# Shaping an antibody Fv against a Streptomyces acetyltransferase

The target, an acetyltransferase from Streptomyces (possibly a single domain of it), ends in an arginine that lies within the antibody's site. Around this positively charged residue, the site spreads over loops, strands and a helix. Every structure and binding outcome below comes from computation, not experiment.

Target sequence: MTTTLRPVEPLQRGEGGALSRRYQVCVNGRPVGLVHLATDPERGPGVAQVRELRIQEADRHRGRGTVAALAAEEIARDWGCGAITVTLPGDATPGLRLARALGYLPGGDPEAAGADGSGPLEKSLR

Starting Fv: VH: QVQLVQSGAEVKKPGASVKVSCKASGYTFTSSAMHWVRQAPGQGLEWMGNISGNEGIINYAEKFKNRVTMTRDTSISTAYMELSRLRSDDTAVYYCARPRYRDYDYYWGQGTLVTVSS VL: DIVMTQSPLSLPVTPGEPASISCRSSQNSSKRLNRWLFEWYLQKPGQSPQLLIYKASNRASGVPDRFSGSGSGTDFTLKISRVEAEDVGVYYCFQYLFPAWTFGQGTKVEIK

In silico complex, binder last:
Amino acid sequence: MTTTLRPVEPLQRGEGGALSRRYQVCVNGRPVGLVHLATDPERGPGVAQVRELRIQEADRHRGRGTVAALAAEEIARDWGCGAITVTLPGDATPGLRLARALGYLPGGDPEAAGADGSGPLEKSLR
Amino acid sequence: QVQLVQSGAEVKKPGASVKVSCKASGYTFTSSAMHWVRQAPGQGLEWMGNISGNEGIINYAEKFKNRVTMTRDTSISTAYMELSRLRSDDTAVYYCARPRYRDYDYYWGQGTLVTVSS
Amino acid sequence: DIVMTQSPLSLPVTPGEPASISCRSSQNSSKRLNRWLFEWYLQKPGQSPQLLIYKASNRASGVPDRFSGSGSGTDFTLKISRVEAEDVGVYYCFQYLFPAWTFGQGTKVEIK
């Protein structure tokens, strides 16, 4: 069983060399979700952002989200990023568990009162 | 063991082009981006650009984007940097380099001296 | 544009004495992200650059413990507790500043 990220649009280039691309999450070629990966200019150069990661309900709880997230991290490394971020809705408990299991940490701003459950999460790609 | 072995020194006249090769071994070539950096005599390190490993995404430094072409041949694990319309101030040692990431270590090639003289 | 500014640019040292090199990044990211993206390299005479410190404070494999790095945010420091003759060369601070690699100007360390 093979989970892959298949690009579904050309690489998007923006101001300052910003990149983004949407990918279909595929299991043996069958679409089961999506990933939207981008650089994060507000956090700084060298930082990627997972803007969206979704697995359709029928395919959840089978490790697809983990494999998709790890594959997105590899793409961000290949883009040349040294860090990656994700922002989750405040009630996204399964996404939060996944991010923590993968080693994401609460955001680096110590003054963010919501960082313990609603702020961006960060991981070194190094 | 990872190695990046570059082509030999070159002497060029102004207006010519040079193509430097960088052969990689000891890792899956497409698993990592390849960067090119140069160093003029007595000067610091200057990033020229990169080509990504899996998607083949190319980024050039603004200073070089109109004169540099970065390519690769994945069948022989080799990256190339070609600099055209050479000037005397392009005299430098040119390096290929692979960055450090969690799953693999850094490596720099041995460098290729390109001399541009009348 | 992002600039890495090293100080000093020339550092004559006596063997056995400590040395300290500073680097300031103009990148305005979080302190943790800036630290994760920051490295120190040494280029010995006639050699390619070699990694000394990654993520601001982690020594690369084979690097002696007399080398230490510190800092976060915009200000980073490399210290050599007791300089040895083999430590001569040019030290560069470095940061991943997508899509580019950005280097400081270099600090030439040489024996007095």
């Amino acid at each position: 069983m093979t989970t892959t990220l298949r690009p579904v649009e050309p690489l998007q280039r923006g101001e300052g060399g910003a990149l983004s691309r949407r990918y279909q999450v595929c299991v043996n070629g069958r679409p089961v979700g999506l990933v939207h990966l981008a650089t994060d200019p507000e956090r700084g150069p060298g930082v990627a952002q997972v803007r969206e990661l979704r697995i359709q309900e029928a395919d959840r709880h089978r490790g697809r989200g983990t494999v998709a997230a790890l594959a997105a991290e590899e793409i961000a490394r290949d883009w040349g990023c040294g860090a990656i971020t994700v922002t989750l809705p405040g009630d996204a408990t399964p996404g939060l568990r996944l991010a923590r299991a993968l080693g994401y940490l609460p955001g680096g701003d110590p003054e963010a009162a919501g960082a313990d459950g609603s702020g961006p999460l960060e991981k070194s790609l190094r | 063991q990872v190695q990046l072995v570059q082509s030999g020194a070159e002497v060029k006249k102004p207006g010519a082009s040079v193509k430097v090769s960088c052969k990689a071994s000891g890792y899956t070539f497409t698993s990592s981006a390849m960067h090119w950096v140069r160093q003029a005599p007595g000067q610091g390190l200057e990033w020229m650009g990169n080509i990504s490993g899996n998607e083949g995404i190319i980024n050039y430094a603004e200073k070089f984007k109109n004169r540099v072409t970065m390519t690769r041949d994945t069948s022989i694990s080799t990256a190339y940097m070609e600099l055209s319309r050479l000037r005397s101030d392009d005299t430098a040692v040119y390096y290929c380099a692979r960055p450090r990431y969690r799953d693999y270590d850094y490596y720099w090639g041995q460098g290729t001296l390109v001399t541009v003289s009348s | 544009d992002i600039v890495m500014t090293q100080s000093p640019l020339s550092l004559p040292v006596t063997p056995g004495e400590p040395a300290s090199i500073s680097c300031r990044s103009s990148q305005n990211s979080s302190k943790r992200l800036n630290r994760w993206l920051f490295e120190w390299y040494l280029q010995k005479p006639g050699q390619s650059p070699q990694l000394l410190i990654y993520k601001a404070s982690n020594r690369a494999s084979g690097v002696p413990d007399r080398f230490s790095g510190s800092g976060s945010g915009t200000d980073f420091t490399l210290k050599i507790s007791r300089v040895e003759a083999e430590d001569v060369g040019v030290y560069y601070c470095f940061q991943y500043l997508f899509p580019a690699w950005t280097f400081g100007q270099g600090t030439k360390v040489e024996i007095k």

Binder residues carry HC (heavy chain) or LC (light chain), and all others belong to the target. Numbering is sequential along each chain. Each candidate is built from, and compared with, the best design so far, called the template.

At the start, HC CDR-H2 meets Asp78, Trp79 and nearby strands, while the LC loops reach from Arg43 and Pro45 to Glu122 and the terminal Arg126.

## Candidate 1

Q: What happens with HC G53D and LC Y54R?

A: The candidate is predicted to bind much more weakly, with no reliable pose. HC Gly53, in CDR-H2, hydrogen-bonds through its backbone to Asp78, so an aspartate here may bring crowding and charge repulsion. LC Tyr54, in the framework, has no lasting contact to lose, though its swap could also contribute. The starting design remains the template.

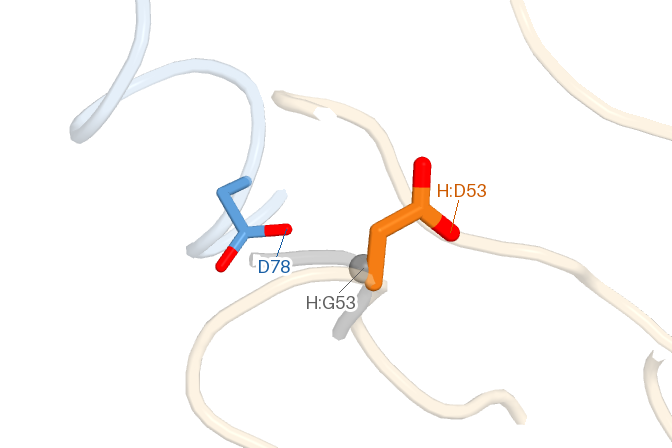
HC G53D beside Asp78, with the old side chain in gray, the new one in orange and the target in blue. The close-ups each come from a single predicted structure, whose polar contacts are dashed; only those that persist from model to model count as bonds in the text.

## Candidate 2

Q: How do LC Y54F, Y96E and P99D fare together?

A: Predicted affinity decreases sharply, and the complex cannot be placed with confidence. Only LC Tyr96, in CDR-L3, has a steady contact beforehand, resting against Arg126 and hydrogen-bonding to it. Glutamate might seem a natural partner for arginine, but it lacks the ring's broad surface. The three swaps cannot be separated, and none is kept.

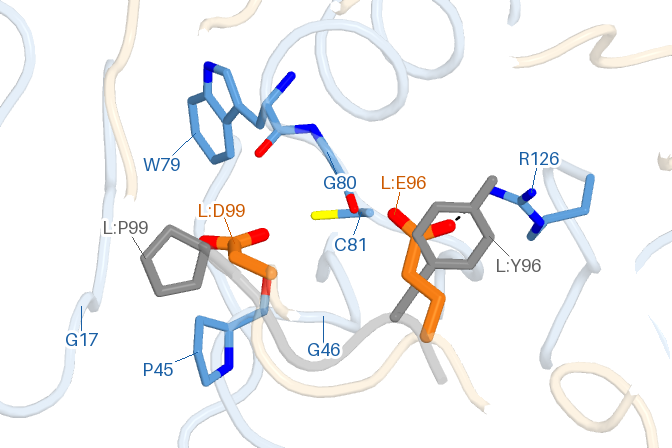
LC Y96E and P99D, with target residues including Pro45, Trp79 and Arg126.

## Candidate 3

Q: What follows from HC P99A with LC L97P?

A: The pair is predicted to boost binding. HC position 99, in CDR-H3, makes no steady contact either way. In CDR-L3, LC Leu97 lies against Pro45, whereas proline only grazes Pro45, Gly46 and Gly80. LC Phe98 also loses Pro45.

The gains lie elsewhere: HC Tyr101 reaches Gly80, and HC Arg102 forms a salt bridge with Glu74, although HC Glu55 now sits near the like-charged Asp78. Removing one proline and adding another may reshape the loops favorably. Both swaps enter the template.

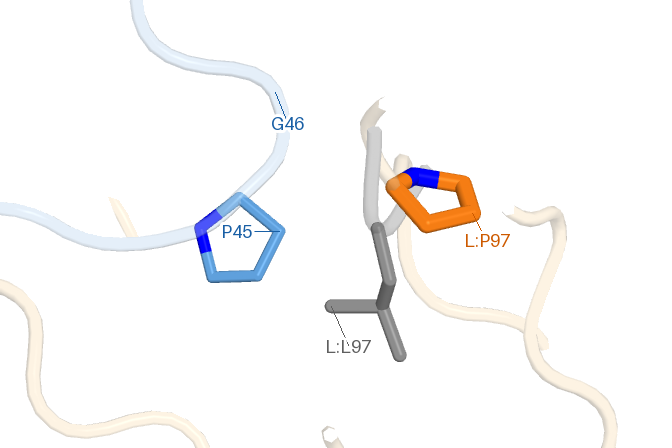
LC L97P beside Pro45 and Gly46.

## Candidate 4

Q: What is the effect of LC S29D and F98A?

A: This is expected to be a weaker binder. LC Phe98, in CDR-L3, spans Leu19, Thr39, Trp79, Gly80 and Cys81, and alanine retains only the last two, probably leaving a hydrophobic patch underfilled. In CDR-L1, LC Asp29 still touches Arg43 but lacks the serine's hydrogen bond to its backbone. LC Arg32 and LC Trp36 also lose interactions with Leu105, while HC Asn54 gains packing against Asp78. The template stands.

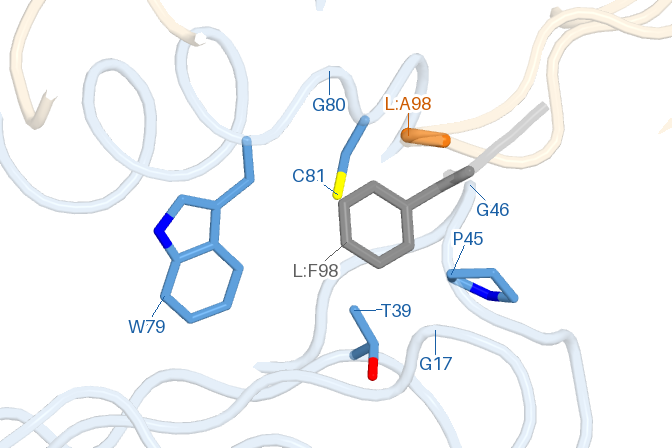
LC F98A, with Thr39, Trp79, Gly80 and Cys81 among the target residues shown.

## Candidate 5

Q: Where do HC E55D, LC S29G and LC L33T lead?

A: They are predicted to be very damaging, and no dependable pose emerges. HC Glu55, in CDR-H2, forms a salt bridge with Arg21 and hydrogen bonds with Tyr23 and Trp79. Aspartate keeps the charge but is one carbon shorter, so it may fall short of these partners. The CDR-L1 swaps remove the hydroxyl that meets Arg43 and shrink the leucine touching Arg43, Val47 and Glu122. All three are dropped.

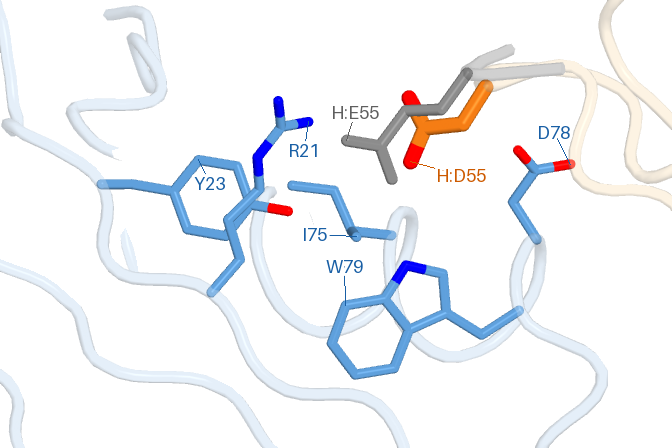
HC E55D near Arg21, Tyr23, Asp78 and Trp79.

## Candidate 6

Q: What do HC N54Y, LC Y54F and LC A100R do?

A: Predicted affinity increases. HC Tyr54 keeps the asparagine's backbone hydrogen bond to Asp78 and lays its ring along Glu74, Ile75 and Asp78, plausibly covering more of the helix. LC Phe54 settles against Arg126, which the tyrosine only brushes. LC position 100, in CDR-L3, has no steady contact before or after.

HC Ala33 gains a backbone hydrogen bond to Asp78. HC Glu55 loses its own, along with the close approach of like charges, and LC Arg32 loses one to Leu105. No single swap can take the credit, and all three join the template.

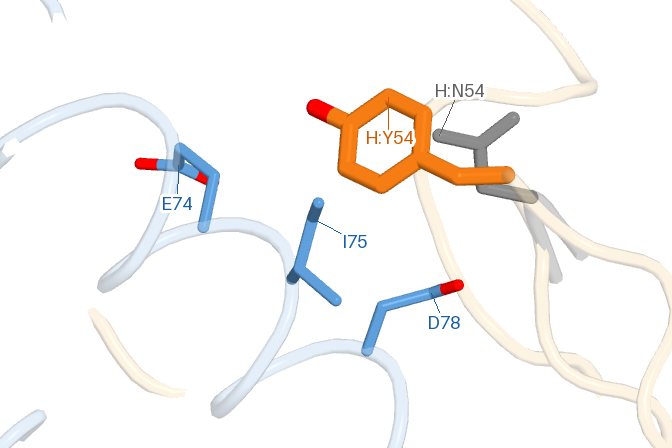
HC N54Y alongside Glu74, Ile75 and Asp78.

## Candidate 7

Q: How does the design respond to HC E55Y and Y104H?

A: Predicted binding falls steeply, leaving no trustworthy pose. Tyrosine can hydrogen-bond, but it is bulkier than HC Glu55 and has no charge to pair with Arg21. HC Tyr104, in CDR-H3, only skims Arg126, which makes position 55 the likelier cause. Neither swap is retained.

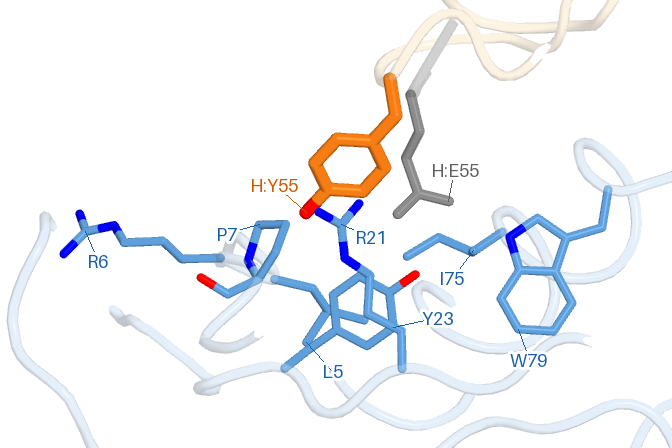
HC E55Y laid onto the template's pose, near Arg21, Tyr23 and Trp79.

## Candidate 8

Q: What about HC E55F with LC P97T?

A: The result is expected to be a far weaker binder, and its pose is uncertain. Phenylalanine can supply neither the salt bridge to Arg21 nor the hydrogen bonds to Tyr23 and Trp79. Threonine also replaces the rigid LC Pro97, which by now rests against Pro45. The template is unchanged.

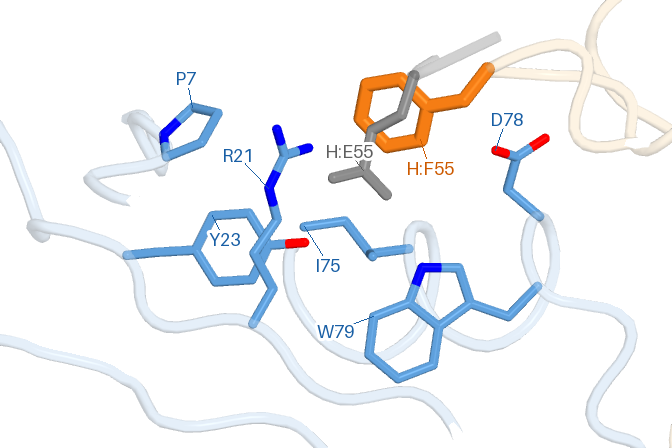
HC E55F, with Arg21, Tyr23 and Trp79 among the surrounding target residues.

## Candidate 9

Q: What comes of HC Y101Q and LC N28M?

A: They are predicted to diminish binding greatly. HC Tyr101, in CDR-H3, lies against Arg77, Gly80 and Arg126, while glutamine makes only glancing contact with Arg77 and Leu125. LC Phe54 loses Arg126 too, though HC Ser52 gains a hydrogen bond to Asp78. LC position 28, in CDR-L1, has no steady contact in either form. The long carbon stems of the two arginines may prefer a less polar neighbor than glutamine. Both swaps are discarded.

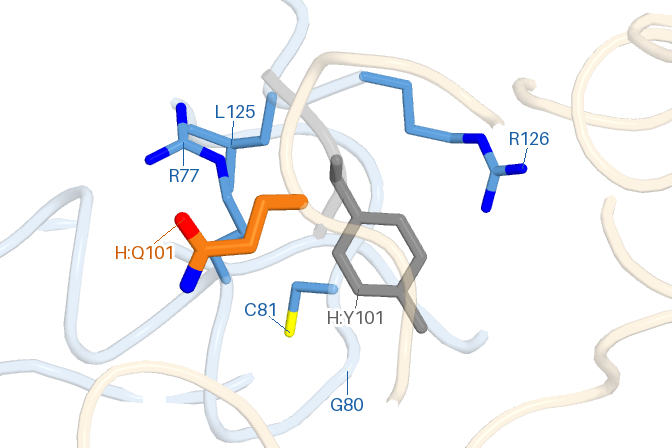
HC Y101Q near Arg77, Gly80, Leu125 and Arg126.

## Candidate 10

Q: How do HC G53N and Y101F perform?

A: This candidate is predicted to bind far more weakly and has no convincing pose. Phenylalanine preserves the ring that meets Arg77, Gly80 and Arg126, losing only a hydroxyl. Suspicion therefore leans toward HC position 53, where, as in candidate 1, a side chain may disturb the glycine's close approach to Asp78. Neither swap is tested alone, and neither is kept.

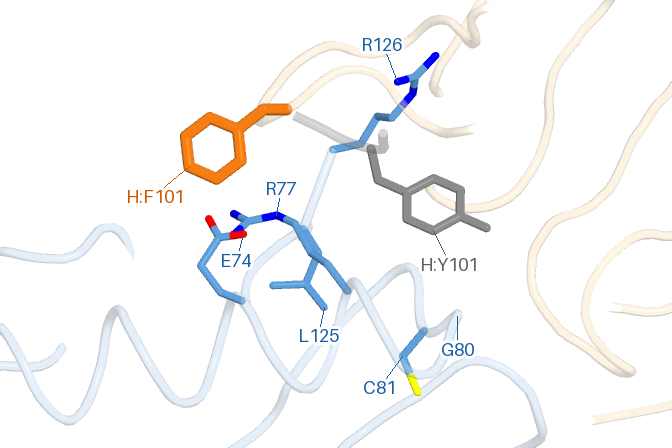
HC Y101F laid onto the template's pose, near Arg77, Gly80 and Arg126.

## Candidate 11

Q: What results from HC E55P and LC P97I?

A: Predicted affinity decreases greatly, and the binder finds no well-defined placement. Proline removes the carboxylate serving Arg21, Tyr23 and Trp79, and it constrains the CDR-H2 backbone. Isoleucine stays nonpolar opposite Pro45 but gives up the ring of LC Pro97. The template stays.

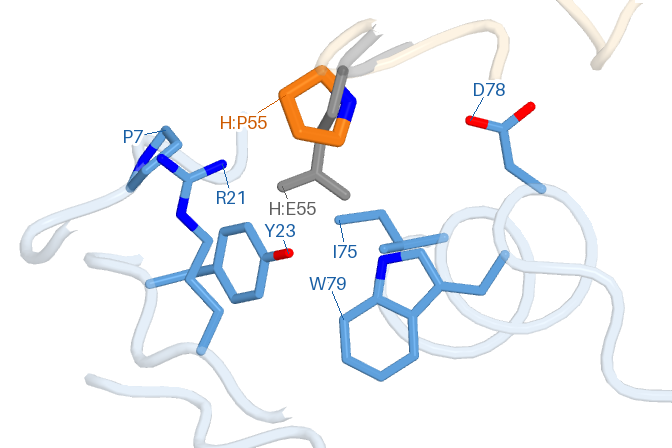
HC E55P laid onto the template's pose, near Arg21, Tyr23 and Trp79.

## Candidate 12

Q: What happens with HC I58F and D103F?

A: The two are predicted to be severely damaging, with no credible pose. HC Ile58, in CDR-H2, bonds to Arg13 through its backbone, which phenylalanine could also do. HC Asp103, in CDR-H3, has no steady target contact. The contacts do not explain this result, and both swaps are set aside.

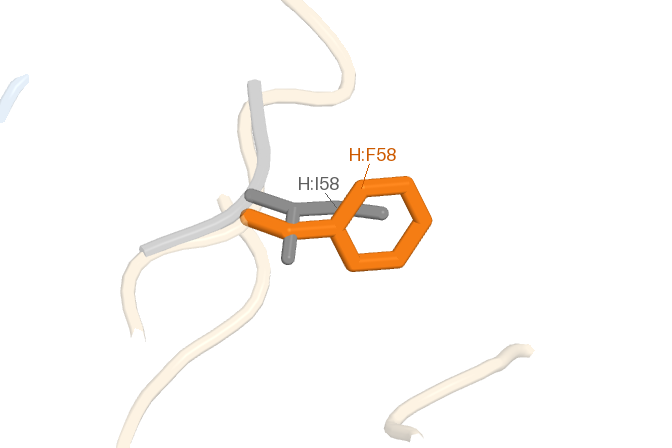
HC I58F, with no target residue close enough to be drawn.

## Candidate 13

Q: How do HC E55M, HC N59W and LC F98S work out?

A: The design is predicted to bind much more weakly, and its pose shifts. HC Met55 abandons Arg21, Tyr23 and Trp79 for Asp78. HC Trp59, in CDR-H2, trades the asparagine's hydrogen bond to Arg13 for packing against Arg13, Gly17 and Leu19. LC Ser98 exchanges the phenylalanine's hydrophobic contacts for hydrogen bonds to the backbone of Gly46, Trp79 and Gly80.

HC Tyr54 and HC Arg102 also lose packing against Glu74, and HC Ala33 loses its bond to Asp78. The new interactions apparently cannot replace the old ones, and nothing carries forward.

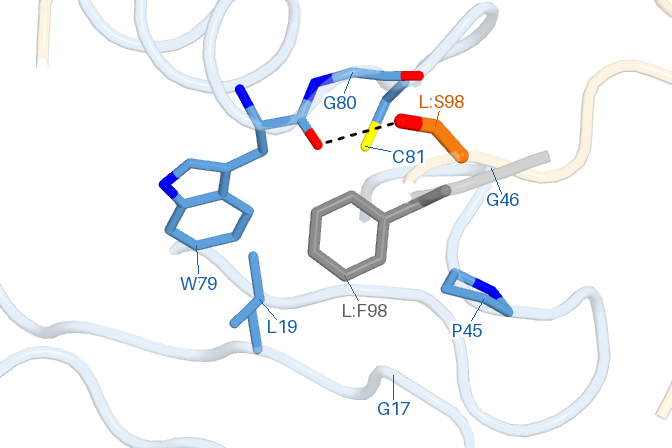
LC F98S near Leu19, Gly46, Trp79 and Gly80.

## Candidate 14

Q: What do HC Y101L and LC K31S bring?

A: The combination is predicted to bind more tightly. HC Leu101 gives up Gly80 but stays against Arg77 and Arg126, and its backbone now hydrogen-bonds to Arg126. A compact nonpolar side chain may let the loop sit closer while still covering both arginines. LC position 31, in CDR-L1, has no steady contact either way, though an indirect effect remains possible. HC Ala33 loses its bond to Asp78. Both swaps become part of the template.

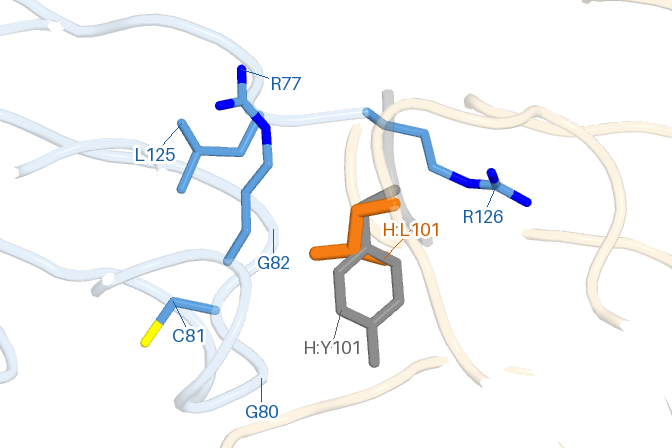
HC Y101L with target residues including Arg77, Gly80 and Arg126.

## Candidate 15

Q: What is the outcome of HC Y54R and LC R32G?

A: A much weaker binder is expected. HC Arg54 keeps Asp78 but loses Glu74 and Ile75, forming no salt bridge despite its acidic neighbors. In CDR-L1, glycine erases everything LC Arg32 provides: a salt bridge with Glu122, a hydrogen bond to the Pro106 backbone and packing against Leu105 and Glu122. HC Leu101 also loses Arg77, while HC Ser52 gains a hydrogen bond to Asp78. Either swap could account for the decline, and both are rejected.

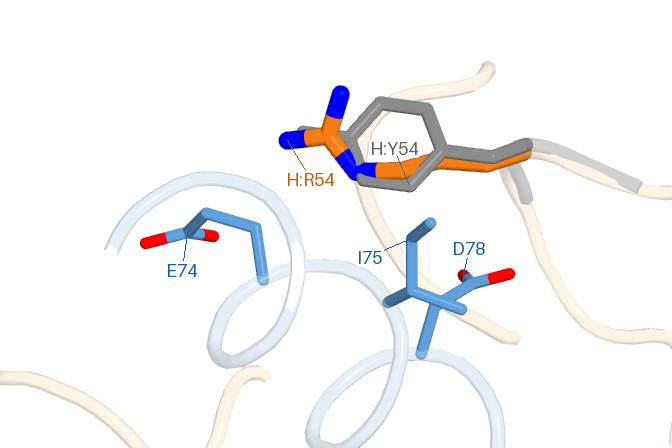
HC Y54R beside Glu74, Ile75 and Asp78.

## Candidate 16

Q: How does the design take LC L33V, N34Q and F54Y?

A: The swaps are predicted to be tolerated, with about the same affinity. LC Val33 keeps Val47 and exchanges Arg43 and Glu122 for Ala83, so a smaller nonpolar side chain seems adequate. LC position 34, also in CDR-L1, has no steady contact either way. LC Tyr54 only grazes Arg126, and LC Ser29 loses its hydrogen bond to Arg43. With no clear gain, the template remains.

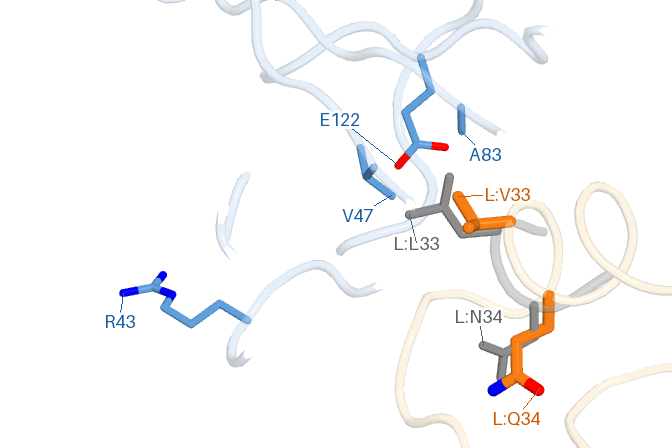
LC L33V and N34Q near Arg43, Val47, Ala83 and Glu122.

## Candidate 17

Q: What do LC N34Q and F54Y do on their own?

A: Predicted affinity is essentially unchanged. LC Gln34 makes no steady contact, and LC Tyr54 rests against Arg126 as the phenylalanine does. The LC Ser29 hydrogen bond disappears again, so its loss does not require L33V and appears to cost little. The template is retained.

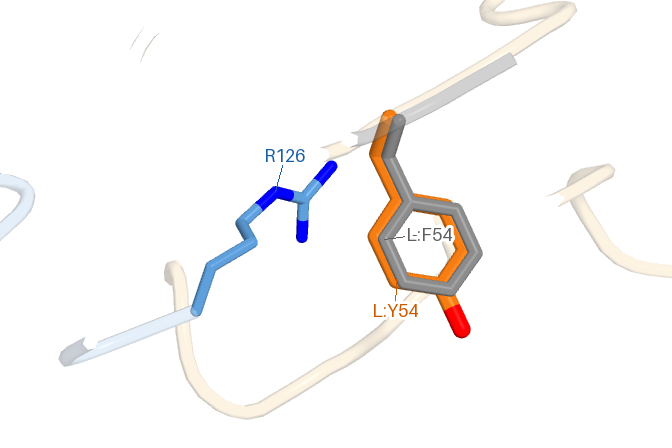
LC F54Y beside Arg126.

## What this target wants

The best design is candidate 14, which carries HC N54Y, P99A and Y101L with LC K31S, Y54F, L97P and A100R. It is predicted to bind much more tightly than the start, with a confidently modelled interface.

Final Fv: VH: QVQLVQSGAEVKKPGASVKVSCKASGYTFTSSAMHWVRQAPGQGLEWMGNISGYEGIINYAEKFKNRVTMTRDTSISTAYMELSRLRSDDTAVYYCARARLRDYDYYWGQGTLVTVSS VL: DIVMTQSPLSLPVTPGEPASISCRSSQNSSSRLNRWLFEWYLQKPGQSPQLLIFKASNRASGVPDRFSGSGSGTDFTLKISRVEAEDVGVYYCFQYPFPRWTFGQGTKVEIK

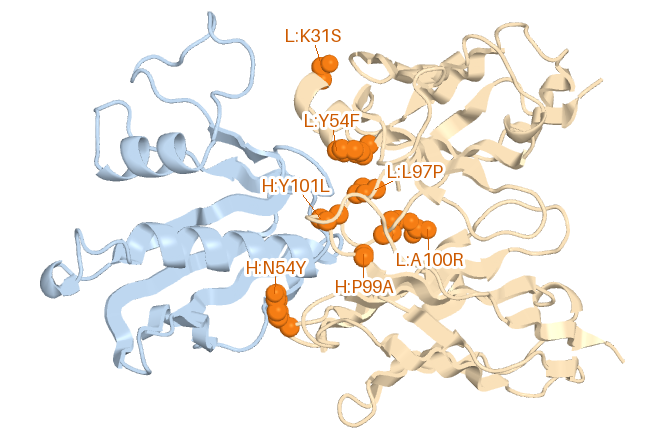
The whole final complex, with the target in pale blue, the binder in pale orange and side chains that differ from the start as orange spheres.

Swaps always come in groups, so preferences at single positions are inferences. In CDR-H2, the predictions favor glycine at HC 53 beside Asp78, tyrosine at HC 54 along Glu74 and Ile75, and glutamate at HC 55 to reach Arg21, Tyr23 and Trp79. In CDR-H3, they favor nonpolar leucine at HC 101 against Arg77 and Arg126, with HC Arg102 pairing with Glu74.

Across the LC, they favor a large hydrophobic ring at position 98 over Leu19, Thr39 and Trp79, proline at 97 against Pro45, and arginine at 32 for Glu122. LC Trp36 and the salt bridge from LC Glu39 to Arg126 persist in the final design but are never varied. There is latitude for leucine or valine at LC 33, asparagine or glutamine at LC 34, and phenylalanine or tyrosine at LC 54.

The predictions argue against adding a side chain at HC 53, shortening or neutralizing HC Glu55, placing glutamine at HC 101, or shrinking LC Phe98 or LC Arg32. They also give no support to trading a well-seated ring for a charge merely because the opposite charge lies nearby.